The target is a bacterial carrier domain-containing protein.

Target sequence, whose residues carry no chain label: MTNEEITGKVQEIFRDVFQAPELVINPEMTANDVDKWDSLTHLTMIARVEEAFGFRFKLKEMVKMKNVGDMLIIINEKVNA

Starting antibody Fv, with heavy (HC) and light (LC) chains each numbered sequentially: VH: QVQLQESGPGLVKPSETLSLTCTVSGFSLSGNSWHWVRQAPGKGLEWLGVITSSGLSAYNTPFTSRLTISVDTSKNQFSLKLSSVTAADTAVYYCAREDLRGNVHWGQGTLVTVSS VL: EIVLTQSPDFQSVTPKEKVTITCRASQSVISFLHWYQQKPDQSPKLLIKHASELASGIPSRFSGSGSGTDFTLTINSLEAEDAATYYCQQTKVFPLTFGQGTKLEIK

Structure prediction before any mutation:
């Protein structure tokens, strides 16, 4: 799975979960950049990513994840391993 | 019609485990967050925790050592187990669904009494 | 943990009056503050989401305002069926927390 395919899937999840149909994700993006990104929508977004890519984040990975870029790296590692 | 239904014993002895199940009809568990909230008689609402269909969960701080929330996607159910209960755990227990738009739908609630 | 403090705890009100209930957060929740109504022996009902968005099916006499730490629920012309307990809830930070509640009764 290419990085472009991964990014596209994550962007659609973000648009739906955060109610932001025009949102374009970028690697530096954090909750501070997205209007409806709170603890609950974060949990929902993580669950949608796990479902879409067929894996589960480990607690260690979740603690280290500071932005969308970190998440995309982890997804790439999980789906292309 | 009721779309979330709490079930379980209405009476639990002190020191035992309170066990409840929320049966969901009309929706898939995926794409939503699934909450347990309780309300002691005459008191306010207390959030207990949340789970997703993938099993990702978060718990309210006082309960981290004795609360387990679990999901059974094959039965379209999620569950609560609260160990080592005391009279302070007597409450109406609600399950609730939060959808992607922030809408929240509640079960009817079930009273659980902790008594000898 | 974010503590939500509502004011007043209790208010006895006359129909058609304007009623305000406040919720103060111990730290900023931005606009991740929601309002619920609960009538005796009933489940809570969502009124306002994200500080000011009216939930589906809720009468327009209800409105919410505020951001950061200070929030207000307003009932512009109270009706008898609005006698209930009202709760604010924040979702910014786990654990999710509720205010202690504000009970409205009809005089």
């Amino acid at each position: 799975m290419t990085n472009e395919e991964i990014t596209g899937k994550v962007q659609e999840i973000f648009r739906d979960v955060f109610q932001a149909p025009e949102l374009v994700i970028n690697p530096e993006m954090t909750a501070n950049d997205v209007d409806k990104w709170d603890s609950l929508t974060h949990l929902t977004m993580i669950a949608r990513v796990e479902e879409a890519f067929g894996f589960r984040f480990k607690l260690k990975e979740m603690v280290k994840m500071k932005n969308v870029g970190d998440m995309l790296i982890i997804i790439n590692e999980k789906v292309n391993a | 019609q009721v779309q979330l239904q709490e079930s379980g014993p209405g009476l639990v002895k002190p020191s035992e485990t309170l066990s409840l199940t929320c049966t969901v009809s009309g929706f898939s568990l995926s794409g939503n967050s699934w909450h347990w909230v309780r309300q002691a008689p005459g008191k306010g609402l207390e959030w207990l925790g949340v789970i997703t269909s993938s099993g990702l969960s978060a718990y309210n701080t006082p309960f981290t050592s004795r609360l387990t929330i679990s999901v059974d996607t094959s039965k379209n159910q999620f569950s609560l187990k609260l160990s080592s209960v005391t009279a302070a755990d007597t409450a109406v227990y609600y399950c609730a669904r939060e959808d992607l738009r922030g809408n929240v739908h509640w079960g009817q609630g079930t009273l659980v009494t902790v008594s000898s | 943990e974010i503590v939500l403090t509502q004011s007043p705890d209790f208010q006895s009100v006359t129909p058609k009056e304007k009623v305000t209930i406040t919720c103060r957060a111990s730290q900023s929740v931005i606009s991740f503050l929601h309002w619920y109504q609960q009538k005796p022996d009933q489940s809570p009902k969502l009124l306002i989401k994200h500080a000011s968005e009216l939930a589906s099916g809720i009468p327009s006499r209800f409105s919410g305002s505020g951001s950061g730490t200070d929030f207000t629920l307003t009932i512009n012309s109270l009706e008898a069926e609005d006698a209930a307990t009202y709760y604010c809830q924040q979702t910014k930070v786990f654990p999710l927390t509720f205010g202690q509640g504000t009970k409205l009764e009809i005089k």

All structures and outcomes here are computed predictions, not measurements.

Q: In round 1, is LC threonine 91 to glutamine, with LC lysine 92 to tyrosine, favourable or unfavourable for binding?

A: Unfavourable, by prediction, so the start remains the running best. LC Thr91 hydrogen-bonds to target Asp38, and both original residues make backbone hydrogen bonds with Ser39. The variant cannot be placed reliably, so its contacts are unknown.

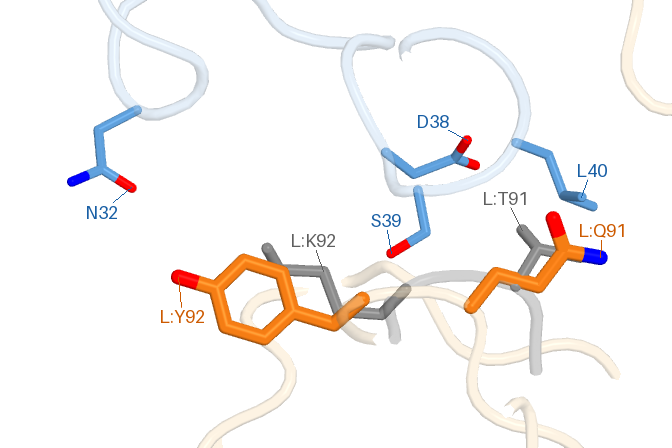
LC threonine 91 to glutamine and lysine 92 to tyrosine near Asp38 and Ser39, with old side chains gray, new ones orange and target residues blue. Each close-up shows one of several predicted models, with close polar atoms joined by dashes; the text follows the consensus of the predictions, so the two can differ.

Q: Is HC leucine 56 to phenylalanine, with HC glycine 102 to alanine, better, worse or the same as the running best?

A: Far worse in predicted binding. HC Leu56 rests against hydrophobic Leu43, Ile46 and Met62, while HC Gly102 has no steady contact. No dependable pose emerges to show which substitution is responsible.

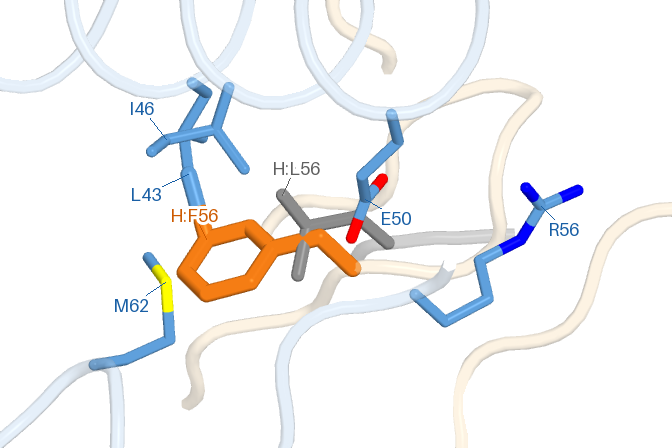
HC leucine 56 to phenylalanine beside Leu43, Ile46 and Met62.

Q: Does HC leucine 100 to threonine, with LC isoleucine 30 to arginine, strengthen binding?

A: Yes, predicted binding strengthens, and both carry forward. HC Thr100 keeps leucine's contact with Val17, loses Thr44 and adds a backbone hydrogen bond with Gln19. LC Arg30 brushes the stretch from Ala31 to Trp37, where isoleucine has no lasting contact. HC Ser53 also gains a hydrogen bond to Glu51, so the credit is unclear.

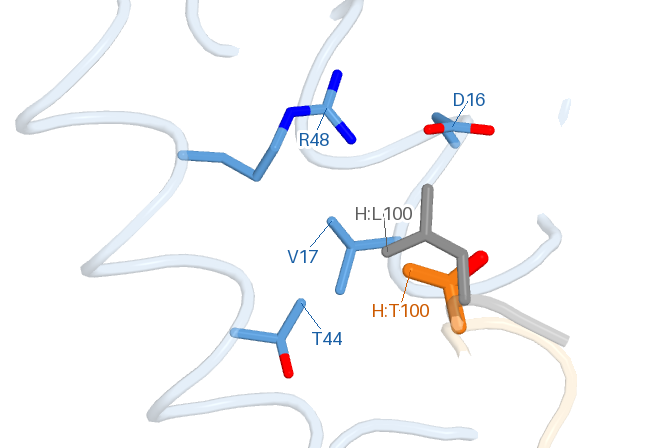
HC leucine 100 to threonine near Val17 and Thr44.

Q: Is HC asparagine 32 to aspartate, with HC threonine 52 to leucine, favourable or unfavourable?

A: Strongly favourable in the prediction, giving a new running best. HC residue 32 loses a faint touch on Thr44, and HC residue 52 keeps Leu43 but leaves Ala47. Leucine may suit that hydrophobic helix surface better, though neither substitution is tested alone. Hydrogen bonds also rearrange: HC Arg101 gains one to Gln19 and LC Arg30 one to Ala31, while those to Glu50 and Glu51 disappear.

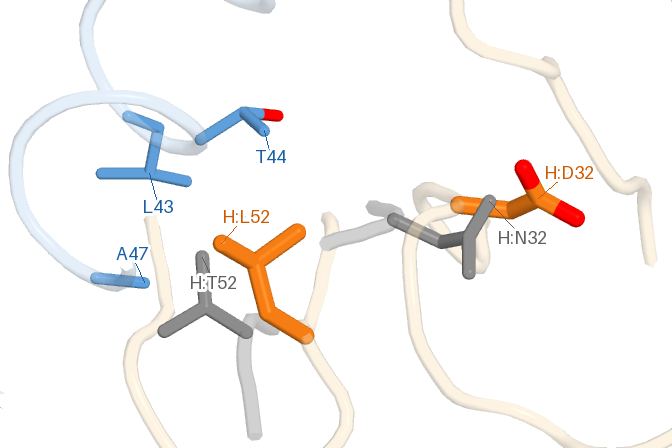
HC threonine 52 to leucine and asparagine 32 to aspartate, with Leu43, Thr44 and Ala47.

Q: How does LC arginine 30 to glutamine, with LC threonine 91 to alanine, compare with the running best?

A: It is predicted to bind far worse. LC Arg30 hydrogen-bonds to the backbone of Ala31 and Val34, and LC Thr91 to Asp38. Glutamine is shorter and alanine lacks a hydroxyl, which may matter, but the variant has no trustworthy pose.

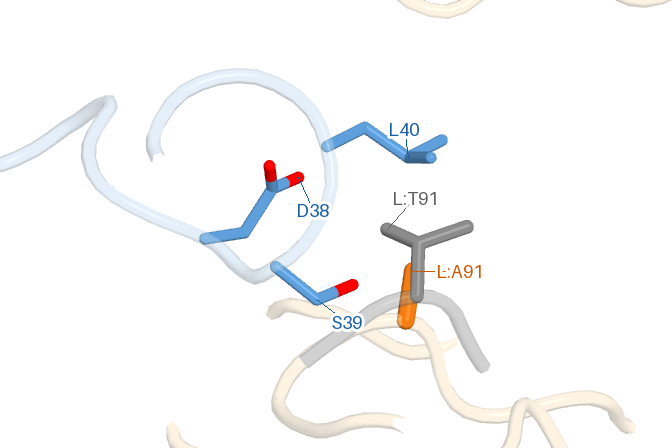
LC threonine 91 to alanine beside Asp38, Ser39 and Leu40.

Q: Does HC arginine 101 to tyrosine, with LC arginine 30 to lysine, strengthen binding?

A: No, modelled binding weakens. HC Tyr101 still touches Gln19 but loses the hydrogen bond. LC Lys30 keeps the Ala31 bond and gives up Val34 and Asn32, suggesting that positive charge alone cannot replace arginine's several hydrogen-bond donors.

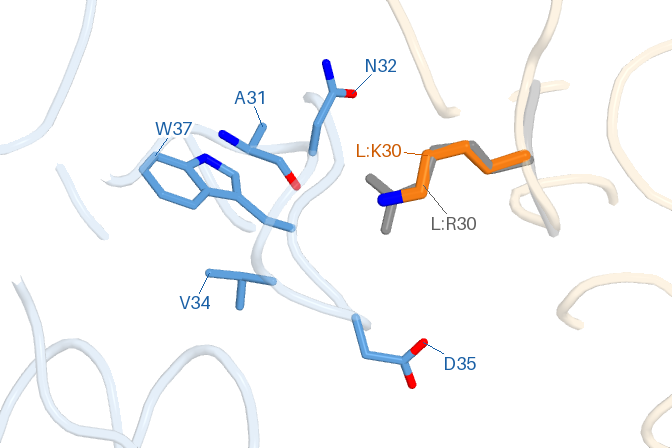
LC arginine 30 to lysine near Ala31, Asn32 and Val34.

Q: Is LC phenylalanine 32 to arginine, with LC phenylalanine 94 to glutamate, favourable or unfavourable?

A: Very unfavourable, as computed. LC Phe32 covers the loop from Asp35 to Asp38; arginine reaches only Lys36 and Asp38, forming a salt bridge with the latter. LC Glu94 makes a backbone hydrogen bond with Ser39 but loses the ring's packing on Ser39, Leu40 and Leu43. The salt bridge from LC Glu53 to Lys36 also goes. Charge seems a poor exchange for these aromatic surfaces.

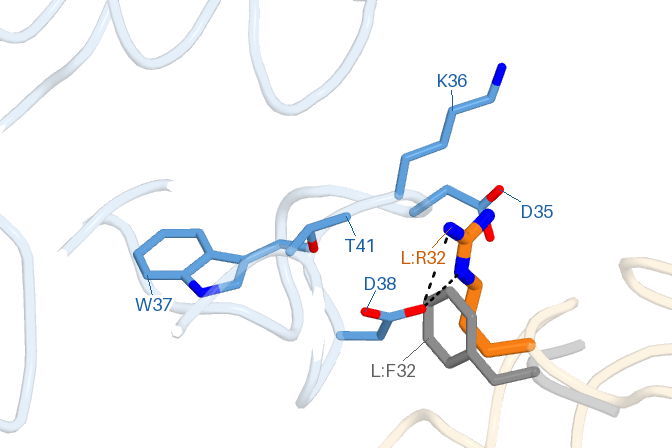
LC phenylalanine 32 to arginine beside Asp35, Lys36, Trp37 and Asp38.

Q: Is HC leucine 56 to phenylalanine, with LC phenylalanine 94 to methionine, better, worse or the same?

A: Far worse, the prediction says. HC Phe56 keeps Leu43 but trades Ile46 and Ala47 for Met62, while LC Met94 loses Leu43. HC Glu98 also ends up near the like-charged Asp38. Both substitutions stay hydrophobic, so shape probably matters along this helix.

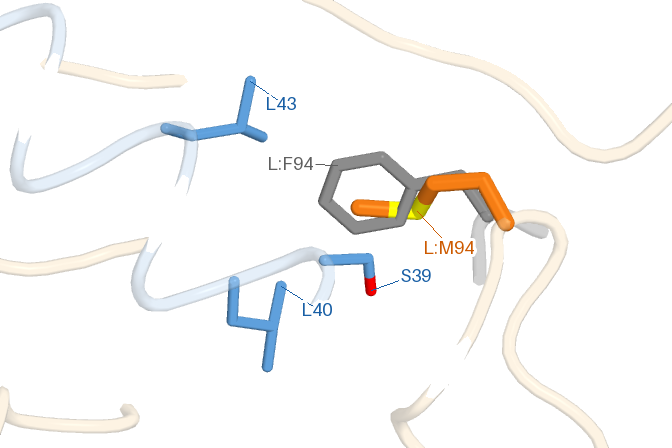
LC phenylalanine 94 to methionine near Ser39, Leu40 and Leu43.

Q: Does LC phenylalanine 32 to leucine, with LC lysine 92 to histidine, strengthen binding?

A: No, binding is expected to be much weaker. Of the ring's four loop contacts, LC Leu32 retains only Asp38. LC His92 preserves the backbone pairing with Ser39, making lost loop coverage the likelier cause, although HC Arg101 also loses its Gln19 bond.

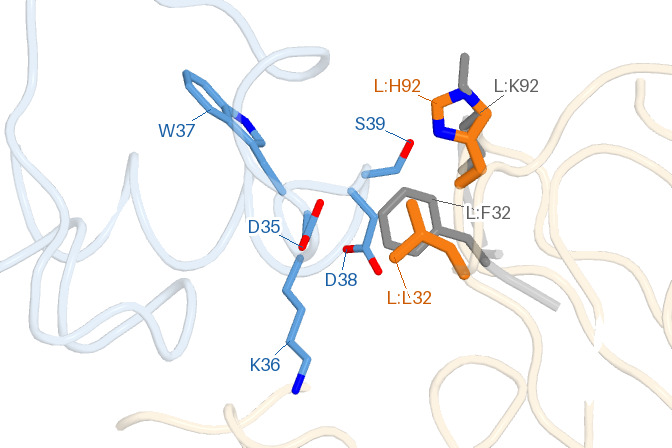
LC phenylalanine 32 to leucine and lysine 92 to histidine along Asp35 to Ser39.

Q: In round 10, is HC glutamate 98 to arginine, with HC threonine 100 to leucine, favourable or unfavourable?

A: Favourable for predicted binding, and both join the running best. HC Arg98 lies against Leu40 as glutamate does, and its positive charge may better suit nearby Asp38. The restored HC Leu100 exchanges the Gln19 backbone bond for packing on Val17 and Thr44. LC His50 also gains a hydrogen bond to Lys36.

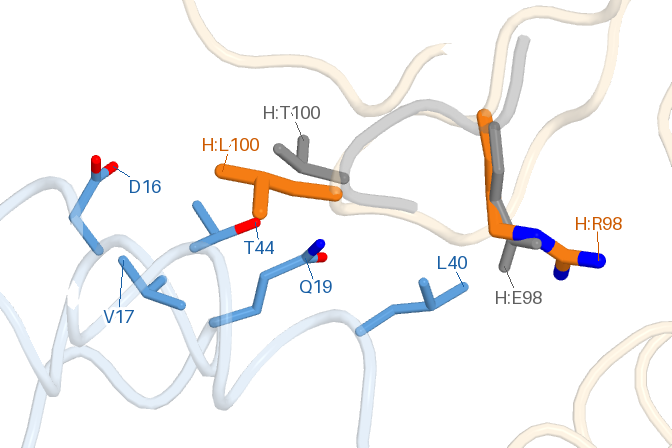
HC threonine 100 to leucine and glutamate 98 to arginine near Val17, Leu40 and Thr44.

Q: How does LC phenylalanine 32 to tryptophan, with LC threonine 91 to leucine, compare with the running best?

A: Computed binding is far worse. The original pair contacts every residue from Asp35 to Leu40. Larger side chains might crowd this stretch, but the variant's placement is too uncertain to tell.

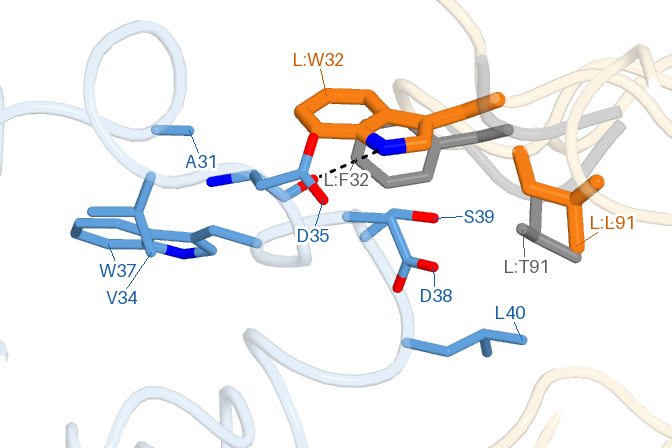
LC phenylalanine 32 to tryptophan and threonine 91 to leucine near Trp37, Asp38 and Ser39.

Q: Does HC leucine 56 to methionine, with LC phenylalanine 32 to asparagine, strengthen binding?

A: No, it is predicted to weaken. HC Met56 holds Leu43 and Ile46 but loses Ala47. Small, polar LC Asn32 touches only Asp38, and LC His50 loses its Lys36 bond. A new salt bridge from HC Arg101 to Asp16 apparently does not compensate.

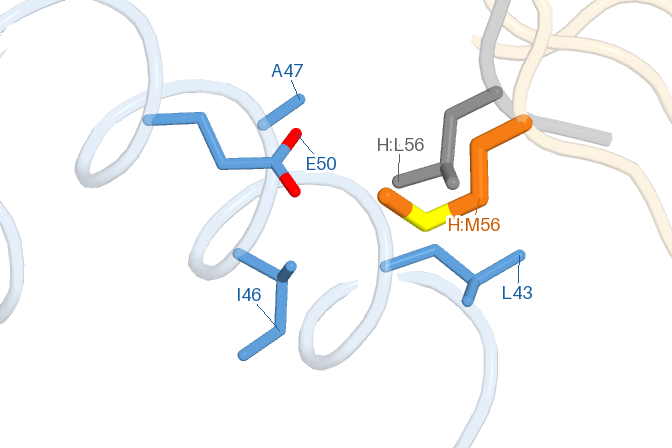
HC leucine 56 to methionine beside Leu43, Ile46 and Ala47.

Q: Is HC histidine 35 to leucine, with HC leucine 100 to asparagine, favourable or unfavourable?

A: Neither; the prediction looks neutral, and the running best stands. HC residue 35 loses Leu40, and HC Asn100 keeps Val17 but not Thr44. HC Arg98 gains a salt bridge with Asp38, which may offset the lost packing.

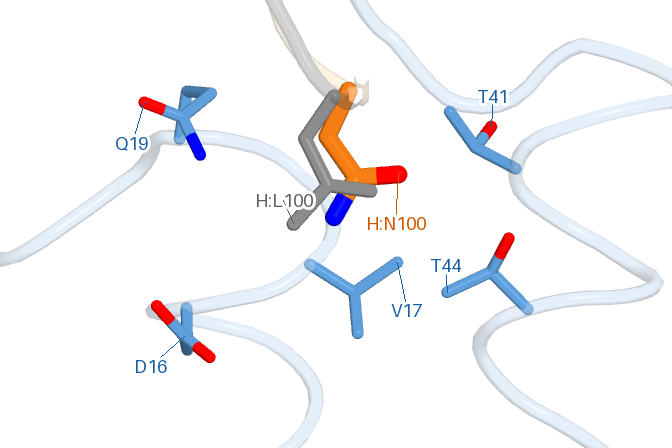
HC leucine 100 to asparagine near Val17 and Thr44.

Q: Is LC threonine 91 to isoleucine, with LC leucine 96 to isoleucine, better, worse or the same?

A: Worse, as modelled. LC Ile91 branches like threonine and keeps the backbone bonds with Ser39, but has no hydroxyl to offer Asp38 and merely rests against it. Both positions also lose Leu40, so polar and hydrophobic losses may each contribute.

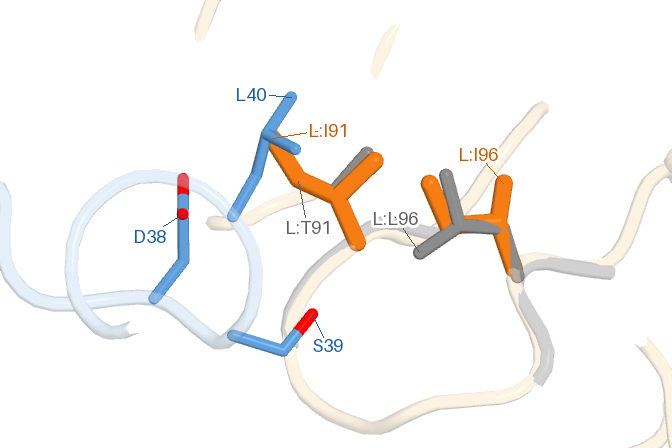
LC threonine 91 and leucine 96, each to isoleucine, beside Asp38, Ser39 and Leu40.

Q: Does LC phenylalanine 32 to tyrosine, with LC threonine 91 to leucine, strengthen binding?

A: No, predicted binding falls sharply. LC Tyr32 keeps Lys36 and Asp38 but loses Asp35 and Trp37. LC Leu91 still meets Leu40, yet forfeits the Asp38 hydrogen bond and one backbone bond with Ser39. This again suggests that the loop suits a small, polar residue at LC 91.

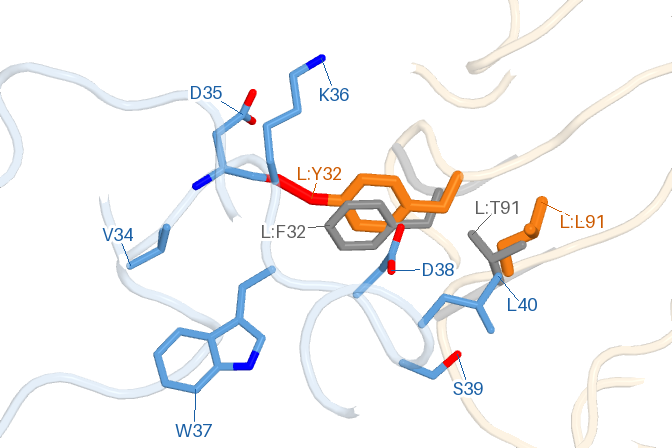
LC phenylalanine 32 to tyrosine and threonine 91 to leucine along Val34 to Leu40.

Q: Is LC arginine 30 to tyrosine, with LC leucine 96 to tryptophan, favourable or unfavourable?

A: Highly unfavourable, by prediction. LC Tyr30 replaces the bonds to Ala31 and Val34 with one to Asn32. LC Trp96 keeps Leu40 and hydrogen-bonds to Ser39, but HC His35, LC Thr91 and LC Phe94 all lose Leu40, perhaps displaced by the bulky ring.

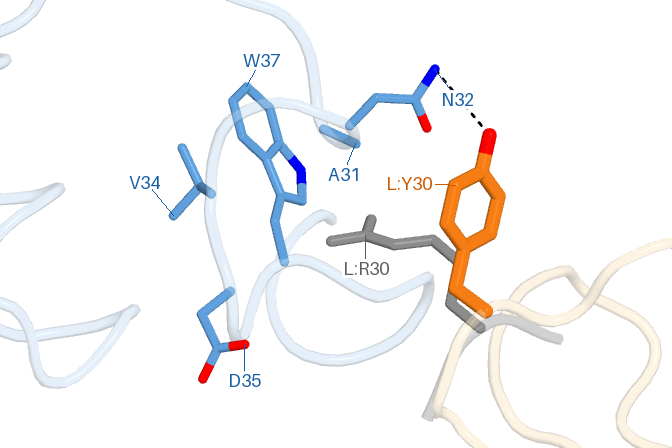
LC arginine 30 to tyrosine near Ala31, Asn32 and Val34.

Q: Is HC valine 50 to isoleucine, with HC arginine 101 to lysine, better, worse or the same as the running best?

A: About the same in predicted binding, so neither is kept. HC residue 50 moves from Leu40 to Leu43, swapping one hydrophobic contact for another. HC Lys101 only grazes Gln19, as arginine does in the running best.

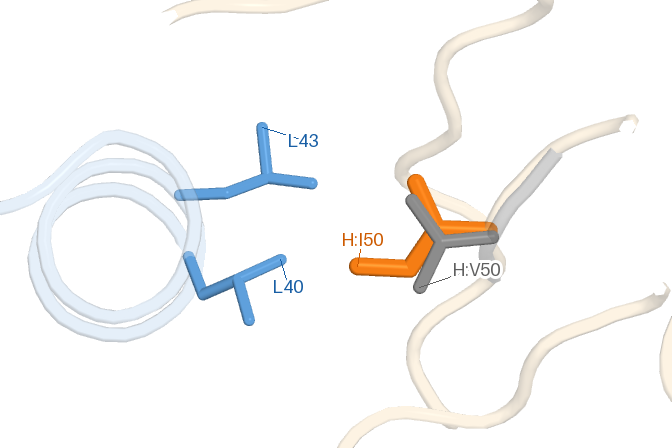
HC valine 50 to isoleucine beside Leu40 and Leu43.

The best variant overall comes from round 10 and is predicted to bind far better than the start, with a confidently modelled interface. It differs by HC Asp32, HC Leu52, HC Arg98 and LC Arg30.

Its sequence: VH: QVQLQESGPGLVKPSETLSLTCTVSGFSLSGDSWHWVRQAPGKGLEWLGVILSSGLSAYNTPFTSRLTISVDTSKNQFSLKLSSVTAADTAVYYCARRDLRGNVHWGQGTLVTVSS VL: EIVLTQSPDFQSVTPKEKVTITCRASQSVRSFLHWYQQKPDQSPKLLIKHASELASGIPSRFSGSGSGTDFTLTINSLEAEDAATYYCQQTKVFPLTFGQGTKLEIK

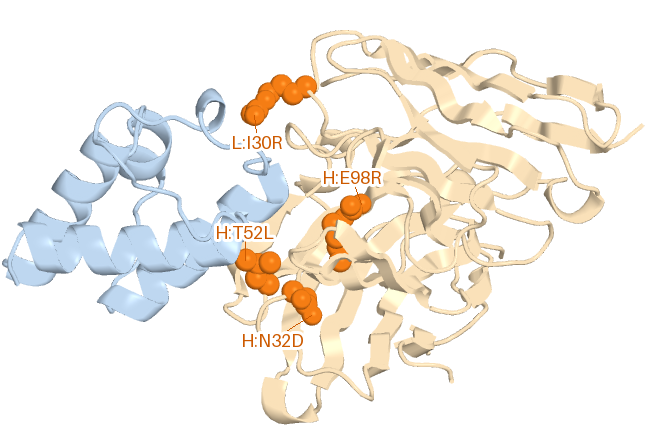
The whole final complex, with the target pale blue, the binder pale orange and side chains that differ from the start as orange spheres.

The predictions favour a binder that grips both the target's loop around Asp38 and the helix that follows. On the loop, they favour arginine at LC 30 to bond with the backbone, phenylalanine at LC 32 for broad packing, and threonine at LC 91 to bond with Asp38. LC His50 and LC Glu53 hold Lys36, while the backbones of LC 91 and LC 92 pair with Ser39.

On the helix, they favour well-fitted hydrophobic side chains around Leu40 and Leu43: LC Phe94, LC Leu96, HC Leu52 and HC Leu56. Arginine at HC 98 with leucine at HC 100 is preferred to glutamate with threonine, while HC 35, 50, 100 and 101 tolerate some change.

Because substitutions come in pairs, these individual preferences are inferences. The predictions argue against replacing either LC phenylalanine, removing the hydroxyl at LC 91, giving up LC Arg30, or putting bulky rings at HC 56 or LC 96.